# Mutational analysis of a minibinder against an ATP synthase delta/epsilon subunit

The target was the ATP synthase F1 complex delta/epsilon subunit N-terminal domain-containing protein from Alveolata.

Target sequence: MSLRASRLLRAGLLPSANTPAGITNRLLLTMGSPRENIFYLKPIDSVTVPGTEGTFTITNNHSLVISQLSPGVITVRDGTELKDFFISDGFVFFNQPSDGTGCCRAEISGVELVPKEALDKDRAAQLLSEVQSAAKETEWDKVKAQLGTNLLNQVIKHAD

Starting minibinder: DKSEILKIKLIIIKRKAKILLIKMLLIILKPGEKLSEEEKKEFEKEFDVLEKAYNKVKEEMKQ

Folding the sequences together gives this model.
């Protein structure tokens, strides 16, 4: 069995996966890509994801969801701590608990999924300046520049 | 109707462009990484395909 298939079976498709000892009434986040596991059953307050019909937030009180994610930013909140991640493509799966702990589970699987802190913000600011100063001769140039500007601003923006 | 179908096509093209931009940025913005000449050519080719698709839809919208 491949490592990816084994992880999927462990992380979300088997209702018998155990909630960490002593944890009740918390949203448990499992999040990763084929390259790395970022979180595994981590207790959090919420996760905000870029759904295909708009950005939405998952808490420990949400309806069952299977949704494809749009390219964008995932924000994970735990108390006052916010962590942002870039995702190119992926899915989110949400289950209510069946083990009596009151812990719902959100599972995010991404093709490319990178913590925002791993990206060079100074280089992003340089690129943003270059995009803004470049000539936009066609409508396509303007479209590309707008998409690039939006993404680069997200890289530069601090998670407060 | 035809106008709504064309608008949906533009949304899809823009989504594909955003995916390409993220892929490229994740290479460029990681410390110690840069695009190889082969990667540059592949990205340019993929963006060119999207540009042609965008222009075709915009031309159809004039009709």
């Amino acid at each position: 069995m491949s490592l990816r298939a084994s992880r999927l079976l462990r992380a979300g498709l088997l209702p018998s996966a155990n909630t960490p000892a002593g944890i009740t009434n918390r949203l448990l986040l499992t999040m990763g890509s084929p390259r790395e596991n970022i979180f595994y059953l981590k207790p959090i307050d919420s996760v905000t994801v870029p759904g295909t019909e708009g950005t939405f937030t998952i808490t420990n009180n949400h309806s069952l969801v299977i949704s494809q994610l749009s390219p964008g930013v995932i924000t994970v909140r735990d108390g006052t701590e916010l962590k942002d991640f870039f995702i190119s493509d992926g899915f989110v799966f949400f289950n209510q608990p069946s083990d009596g702990t009151g812990c719902c589970r959100a599972e995010i699987s991404g093709v490319e999924l990178v913590p925002k802190e791993a990206l060079d913000k100074d280089r992003a600011a340089q690129l943003l300046s270059e995009v803004q100063s470049a000539a936009k001769e066609t409508e396509w140039d303007k479209v590309k520049a707008q998409l690039g500007t939006n993404l680069l601003n997200q890289v530069i923006k601090h998670a407060d | 109707d035809k106008s709504e179908i064309l608008k949906i096509k533009l949304i899809i093209i823009k989504r594909k462009a955003k995916i390409l931009l993220i892929k490229m940025l994740l290479i460029i913005l990681k410390p110690g990484e840069k695009l190889s000449e082969e990667e540059k050519k592949e990205f340019e080719k993929e963006f060119d395909v999207l540009e042609k698709a965008y222009n075709k839809v915009k031309e159809e919208m004039k009709q």

All structures and binding effects were predicted rather than measured, and may be mistaken.

## 1. Positions 18 and 26

Mutating K to V at position 18 and L to W at position 26, both in the binder's first helix, underperformed the starting baseline in silico. V18 lost the lysine's hydrogen bond to the target's P71 backbone. W26 kept the leucine's contacts with target V114 and L119 and added F86 and V155, but the extra nonpolar contact evidently did not rescue the pair.

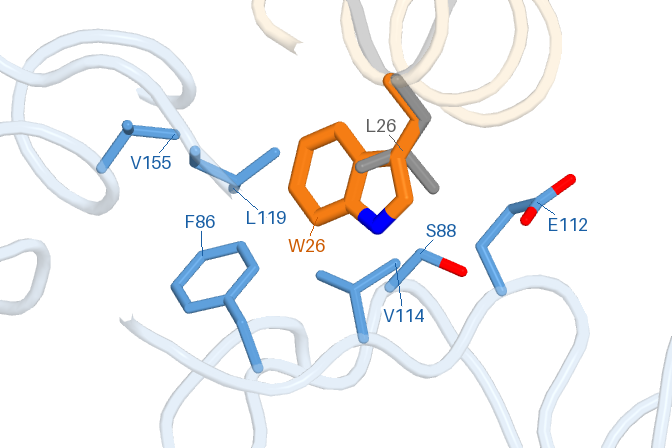
L to W at position 26 near target F86, V114, L119 and V155, with the old side chain gray, the new orange and target residues blue. These views use one predicted model apiece and draw its polar contacts as dashes; some don't hold up in repeat predictions, and the text doesn't count them.

## 2. Positions 22 and 29

The calculation disfavored I to T at position 22 with L to V at position 29, both in the first helix. T22 exchanged target P71, S88 and L151 for V111. V29 preserved a backbone hydrogen bond with target D120 and contact with A124, but lost L119, R123 and V155, suggesting that valine was too short.

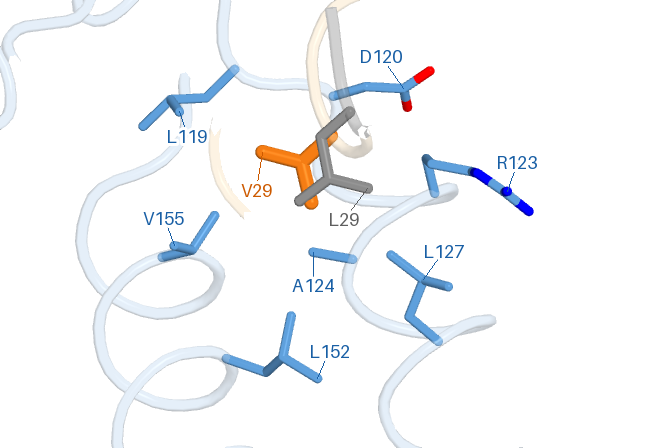
L to V at position 29 near target D120, A124 and V155.

## 3. Positions 51 and 54

In the second helix, E to Y at position 51 with Y to Q at position 54 was predicted to be severely damaging. Both original residues had rested against target W140, and Y54 also against E139 and V143. Losing that aromatic ring may have mattered, but the variant could not be reliably placed on the target.

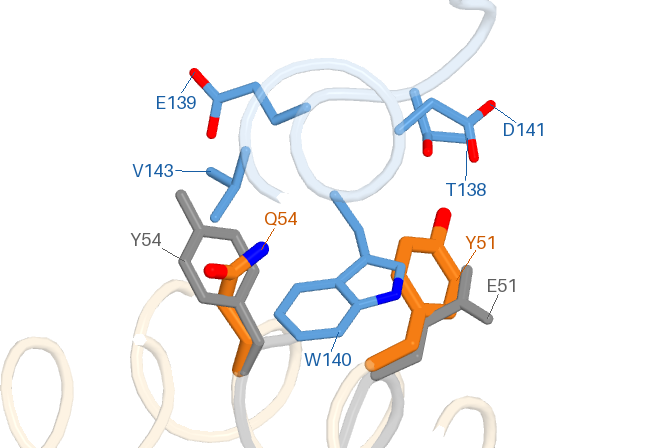
E to Y at position 51 and Y to Q at position 54, overlaid on the earlier pose near target E139, W140 and V143.

## 4. Positions 18 and 29

K to Q at position 18 and L to Q at position 29 together underperformed the baseline in silico. Q18 lost the hydrogen bond to target P71. Q29 bonded to the backbone of target A118 and L119 but gave up D120, R123, A124 and V155. Polar contacts were seemingly a poor substitute for leucine's packing.

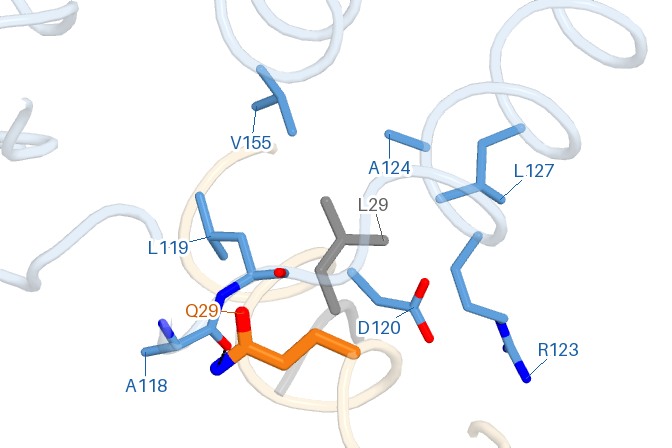
L to Q at position 29 near target A118, L119 and D120.

## 5. Positions 29 and 50

L to M at position 29, combined with L to F at position 50 in the second helix, was strongly disfavored by the calculation. M29 retained target A124 and V155 but lost L119, R123 and the D120 hydrogen bond, perhaps because its unbranched chain fitted differently. F50, like leucine, contacted target W140.

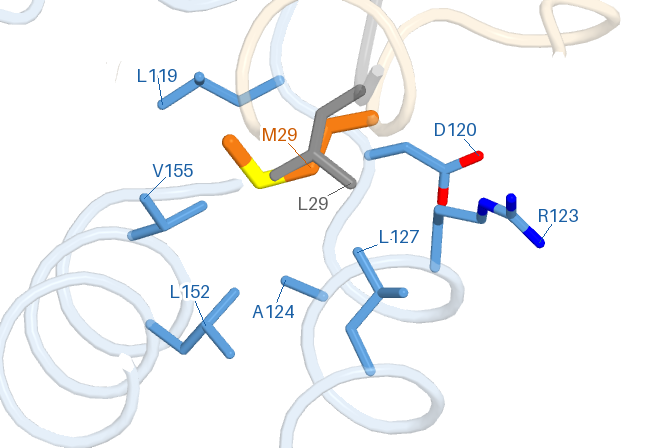
L to M at position 29 near target L119, A124 and V155.

## 6. Positions 50 and 51

L to H at position 50 with E to L at position 51 underperformed by a wide margin in silico. Both original side chains had lain against target W140. Histidine may have been too polar there, although no dependable pose emerged to test that idea.

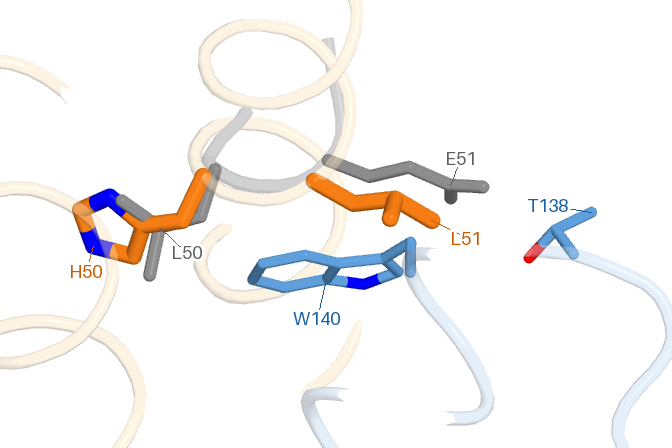
L to H at position 50 and E to L at position 51, overlaid on the earlier pose near target T138 and W140.

## 7. Positions 14 and 26

In the first helix, K to R at position 14 with L to M at position 26 was predicted to be damaging. R14 kept the lysine's contact with target V143, while M26 retained target L119 but traded V114 for E112. Binder K18, I19 and I22 lost packing against target P71, which may have contributed.

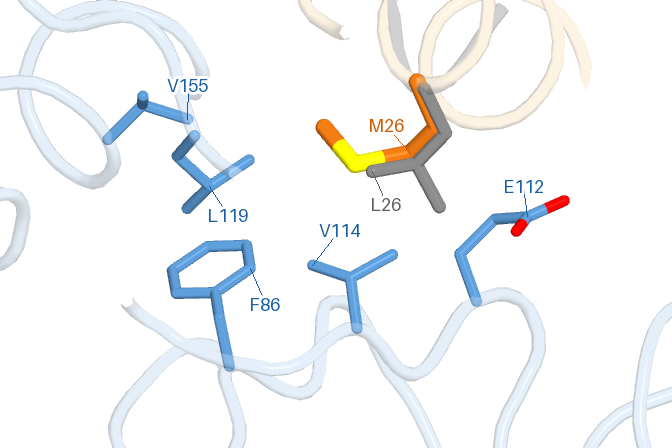
L to M at position 26 near target E112, V114 and L119.

## 8. Positions 23 and 26

K to R at position 23, in the first helix, with L to I at position 26 outperformed the baseline in silico. K23 had merely packed against target E112, whereas R23 added a salt bridge, a plausible source of the gain. I26 kept target V114 and exchanged L119 for E112. Both mutations entered the new baseline, their individual contributions unresolved.

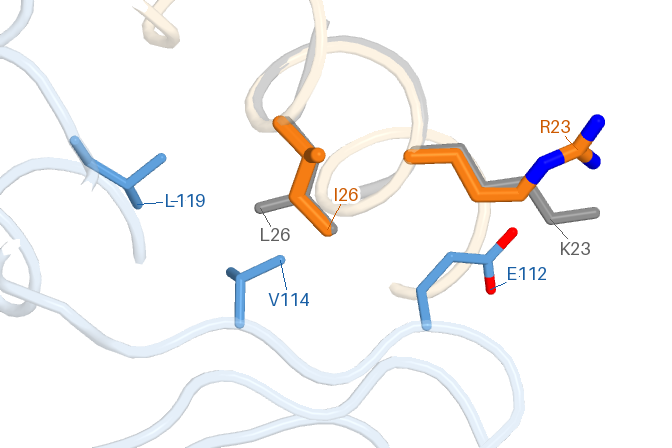
K to R at position 23 and L to I at position 26 near target E112, V114 and L119.

## 9. Positions 23 and 29

The calculation strongly disfavored R to Y at position 23 with L to M at position 29. The uncharged Y23 lost the salt bridge to target E112 and lay against R35 instead. M29 gained target L152 but again forfeited L119, R123 and the D120 hydrogen bond, along with L127.

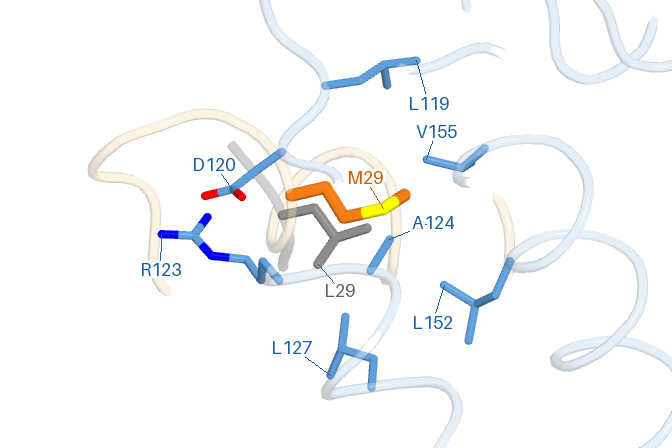
L to M at position 29 near target D120, A124, L152 and V155.

## 10. Positions 25 and 30

L to M at position 25, in the first helix, with K to R at position 30, in the following loop, was predicted to be highly damaging. M25 added target L127 to L151 and L152. R30 gained target V114 and a salt bridge with E36, while remaining near the like-charged R35. These gains did not explain the result, but binder R15 and K18 lost hydrogen bonds to the target backbone at L69 and P71.

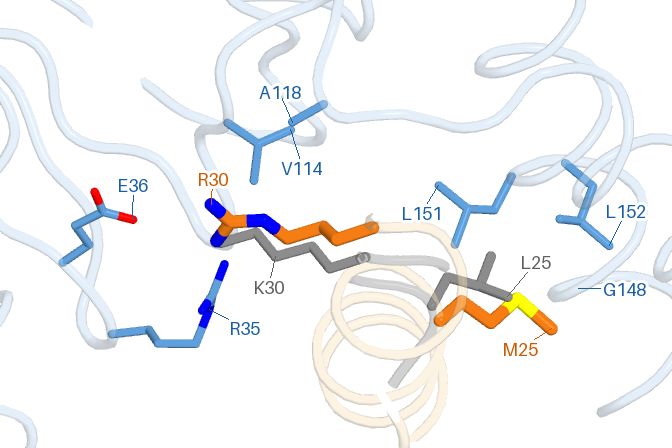
L to M at position 25 and K to R at position 30 near target R35, E36, L151 and L152.

## 11. Positions 15 and 26

In silico, R to Y at position 15, in the first helix, with I to N at position 26 greatly underperformed the baseline. R15 had formed a salt bridge with target D89, bonded to the L69 backbone and packed against P71; Y15 only grazed D89 and V111. The polar N26 kept target E112 but lost V114. Both charge pairing and nonpolar packing appeared to suffer.

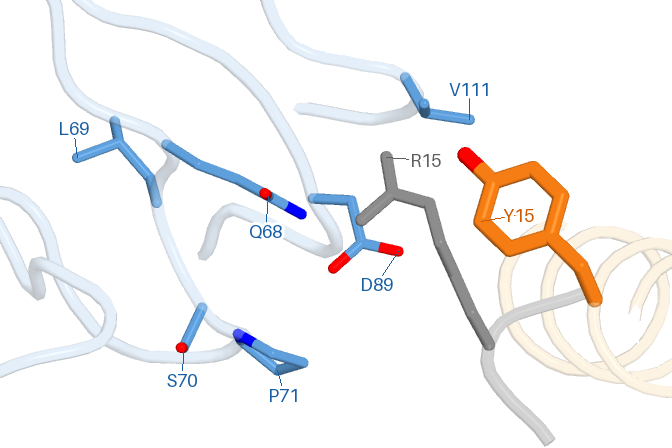
R to Y at position 15 near target L69, P71, D89 and V111.

## 12. Positions 28 and 51

I to Q at position 28, in the first helix, with E to V at position 51 was heavily disfavored by the calculation. Where isoleucine had only brushed target R123 and L127, Q28 bonded to the former and packed on the latter. V51 kept target W140 and removed a negative charge near D141. Despite these apparent benefits, the binder shifted, and its K14 and R15 lost contacts with target V143 and L69, respectively.

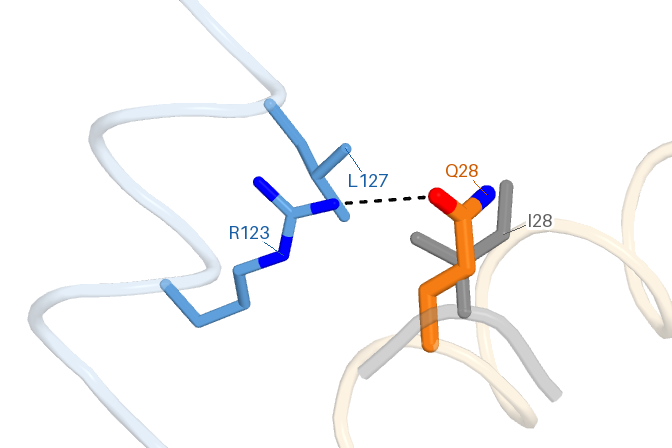
I to Q at position 28 near target R123 and L127.

## 13. Positions 27 and 51

I to P at position 27, late in the first helix, with E to R at position 51 was predicted to be advantageous. I27 had made no consistent contact, whereas P27 packed against target R35 and E112. Proline usually disrupts helices, but may have been accommodated so near the helix end. R51 kept target W140 and plausibly relieved repulsion from D141, although charge removal had not sufficed in trial 12. Both mutations joined the baseline, in which binder I26 gained target L151 and binder R15 lost target L69 and P71.

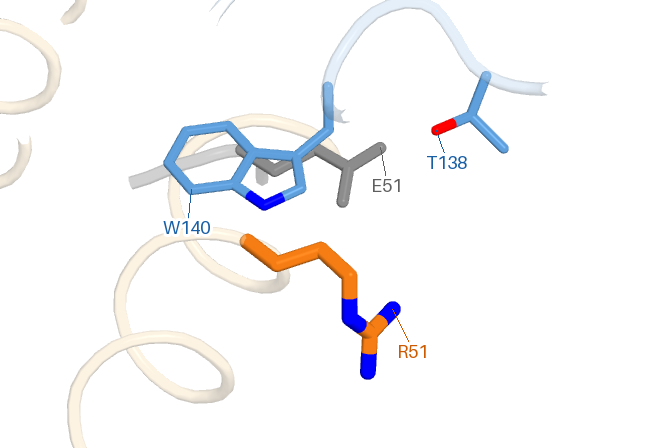
E to R at position 51 near target T138 and W140.

## 14. Positions 27 and 58

P to D at position 27 with K to Y at position 58, in the second helix, underperformed markedly in silico. D27 replaced proline's packing with a salt bridge to target R35, while Y58 reduced a salt bridge with target E139 to simple packing. Binder I26 also lost target V114 and L151. The new charge pair apparently could not offset these losses.

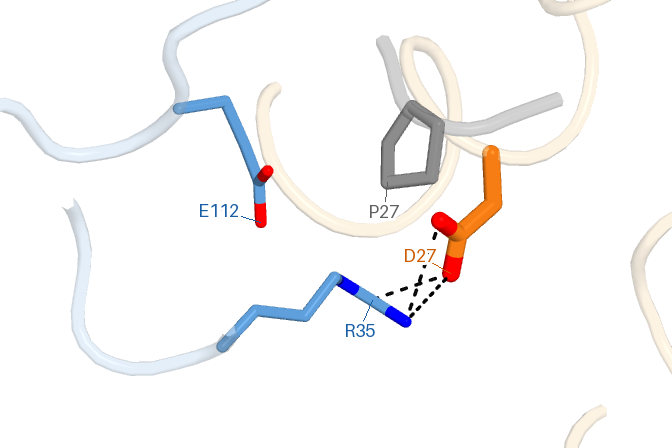
P to D at position 27 near target R35 and E112.

## 15. Positions 15 and 26

The calculation disfavored R to N at position 15 with I to M at position 26. The short, neutral N15 lost the salt bridge to target D89 and found no lasting replacement. M26 kept target E112 and V114 but exchanged L151 for F86. Either change could have been responsible.

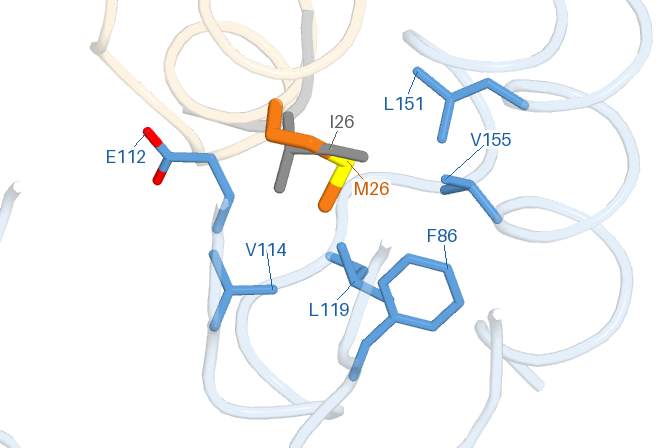
I to M at position 26 near target F86, E112, V114 and L151.

## 16. Positions 29 and 51

L to E at position 29 with R to M at position 51 was predicted to be very damaging. The binder moved, and although M51 still met target W140, E29 lost the hold on target D120, R123, A124 and V155. A carboxylate probably suited this partly nonpolar site poorly.

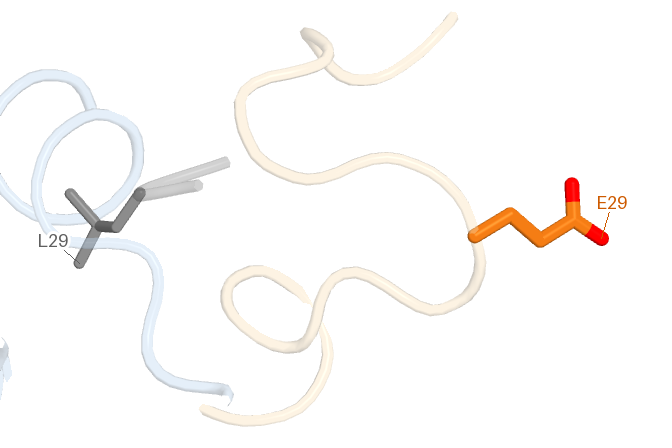
L to E at position 29, with the old binder overlaid on the new pose and no target residue close enough to draw.

## 17. Positions 22 and 30

I to A at position 22 with K to A at position 30 was predicted to be tolerated, leaving the baseline unchanged. A22 only skimmed target S88, V111, E112 and L151, against which isoleucine had packed. A30 lost target V114 and the E36 salt bridge. Neither original side chain seemed essential, though new contact between binder I28 and target L127 may have compensated.

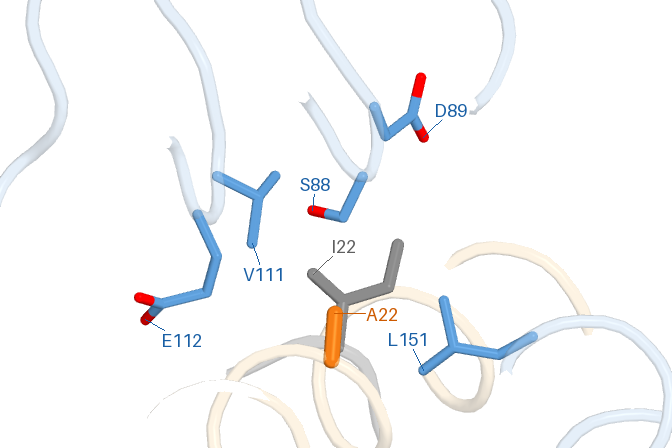
I to A at position 22 near target S88, V111, E112 and L151.

## 18. Positions 13 and 22

In the first helix, I to W at position 13 with I to R at position 22 was sharply disfavored by the calculation. I13 had made marginal contact with target W140, and I22 had sat against target S88, V111, E112 and L151. The larger replacements may have crowded the interface, but the pose was too uncertain to tell.

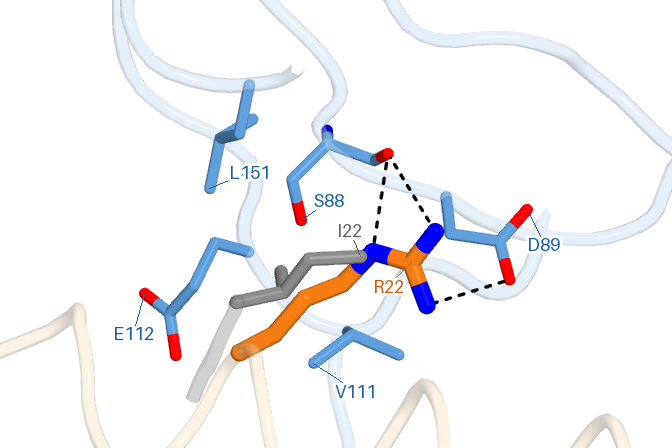
I to R at position 22 near target S88, V111, E112 and L151.

## The final design and the target's preferences

The best design came from trial 13 and outperformed the start in silico, with a confidently modelled interface. It carried K to R at position 23, L to I at position 26, I to P at position 27 and E to R at position 51.

Final sequence: DKSEILKIKLIIIKRKAKILLIRMLIPILKPGEKLSEEEKKEFEKEFDVLRKAYNKVKEEMKQ

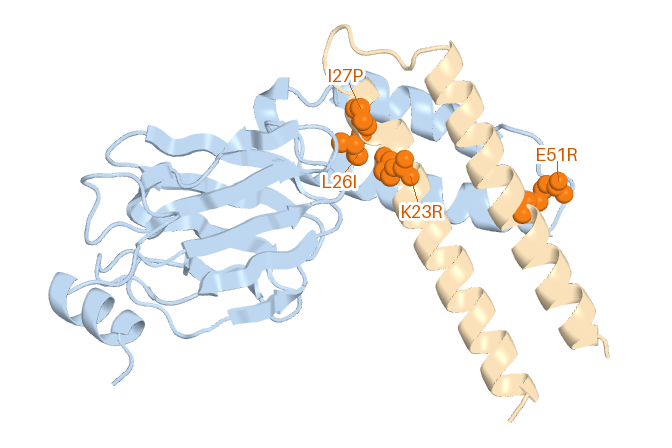
The final complex, with the target pale blue, the binder pale orange and side chains differing from the start as orange spheres.

Because mutations came in pairs, preferences at single positions remained inferences. In the binder's first helix, the predictions favored a nonpolar face: L21 against target L147, L25 against L151, I26 against V114 and L151, and P27 against R35 and E112. They most consistently favored leucine at position 29, packed against target R123, A124 and V155 and backbone-bonded to D120. In the second helix, they favored F47 against target K144, with L50, R51 and the aromatic Y54 around W140.

The predictions also favored positive charge at binder positions 15 and 58, opposite target D89 and E139. Arginine was retained at position 23, although it finally packed against target V111 without its earlier salt bridge. Positions 22 and 30 accepted alanine together.

The predictions argued against replacing L29 or Y54, placing W, M or N at position 26, enlarging positions 13 and 22 together, and gaining local contacts at the expense of the wider interface.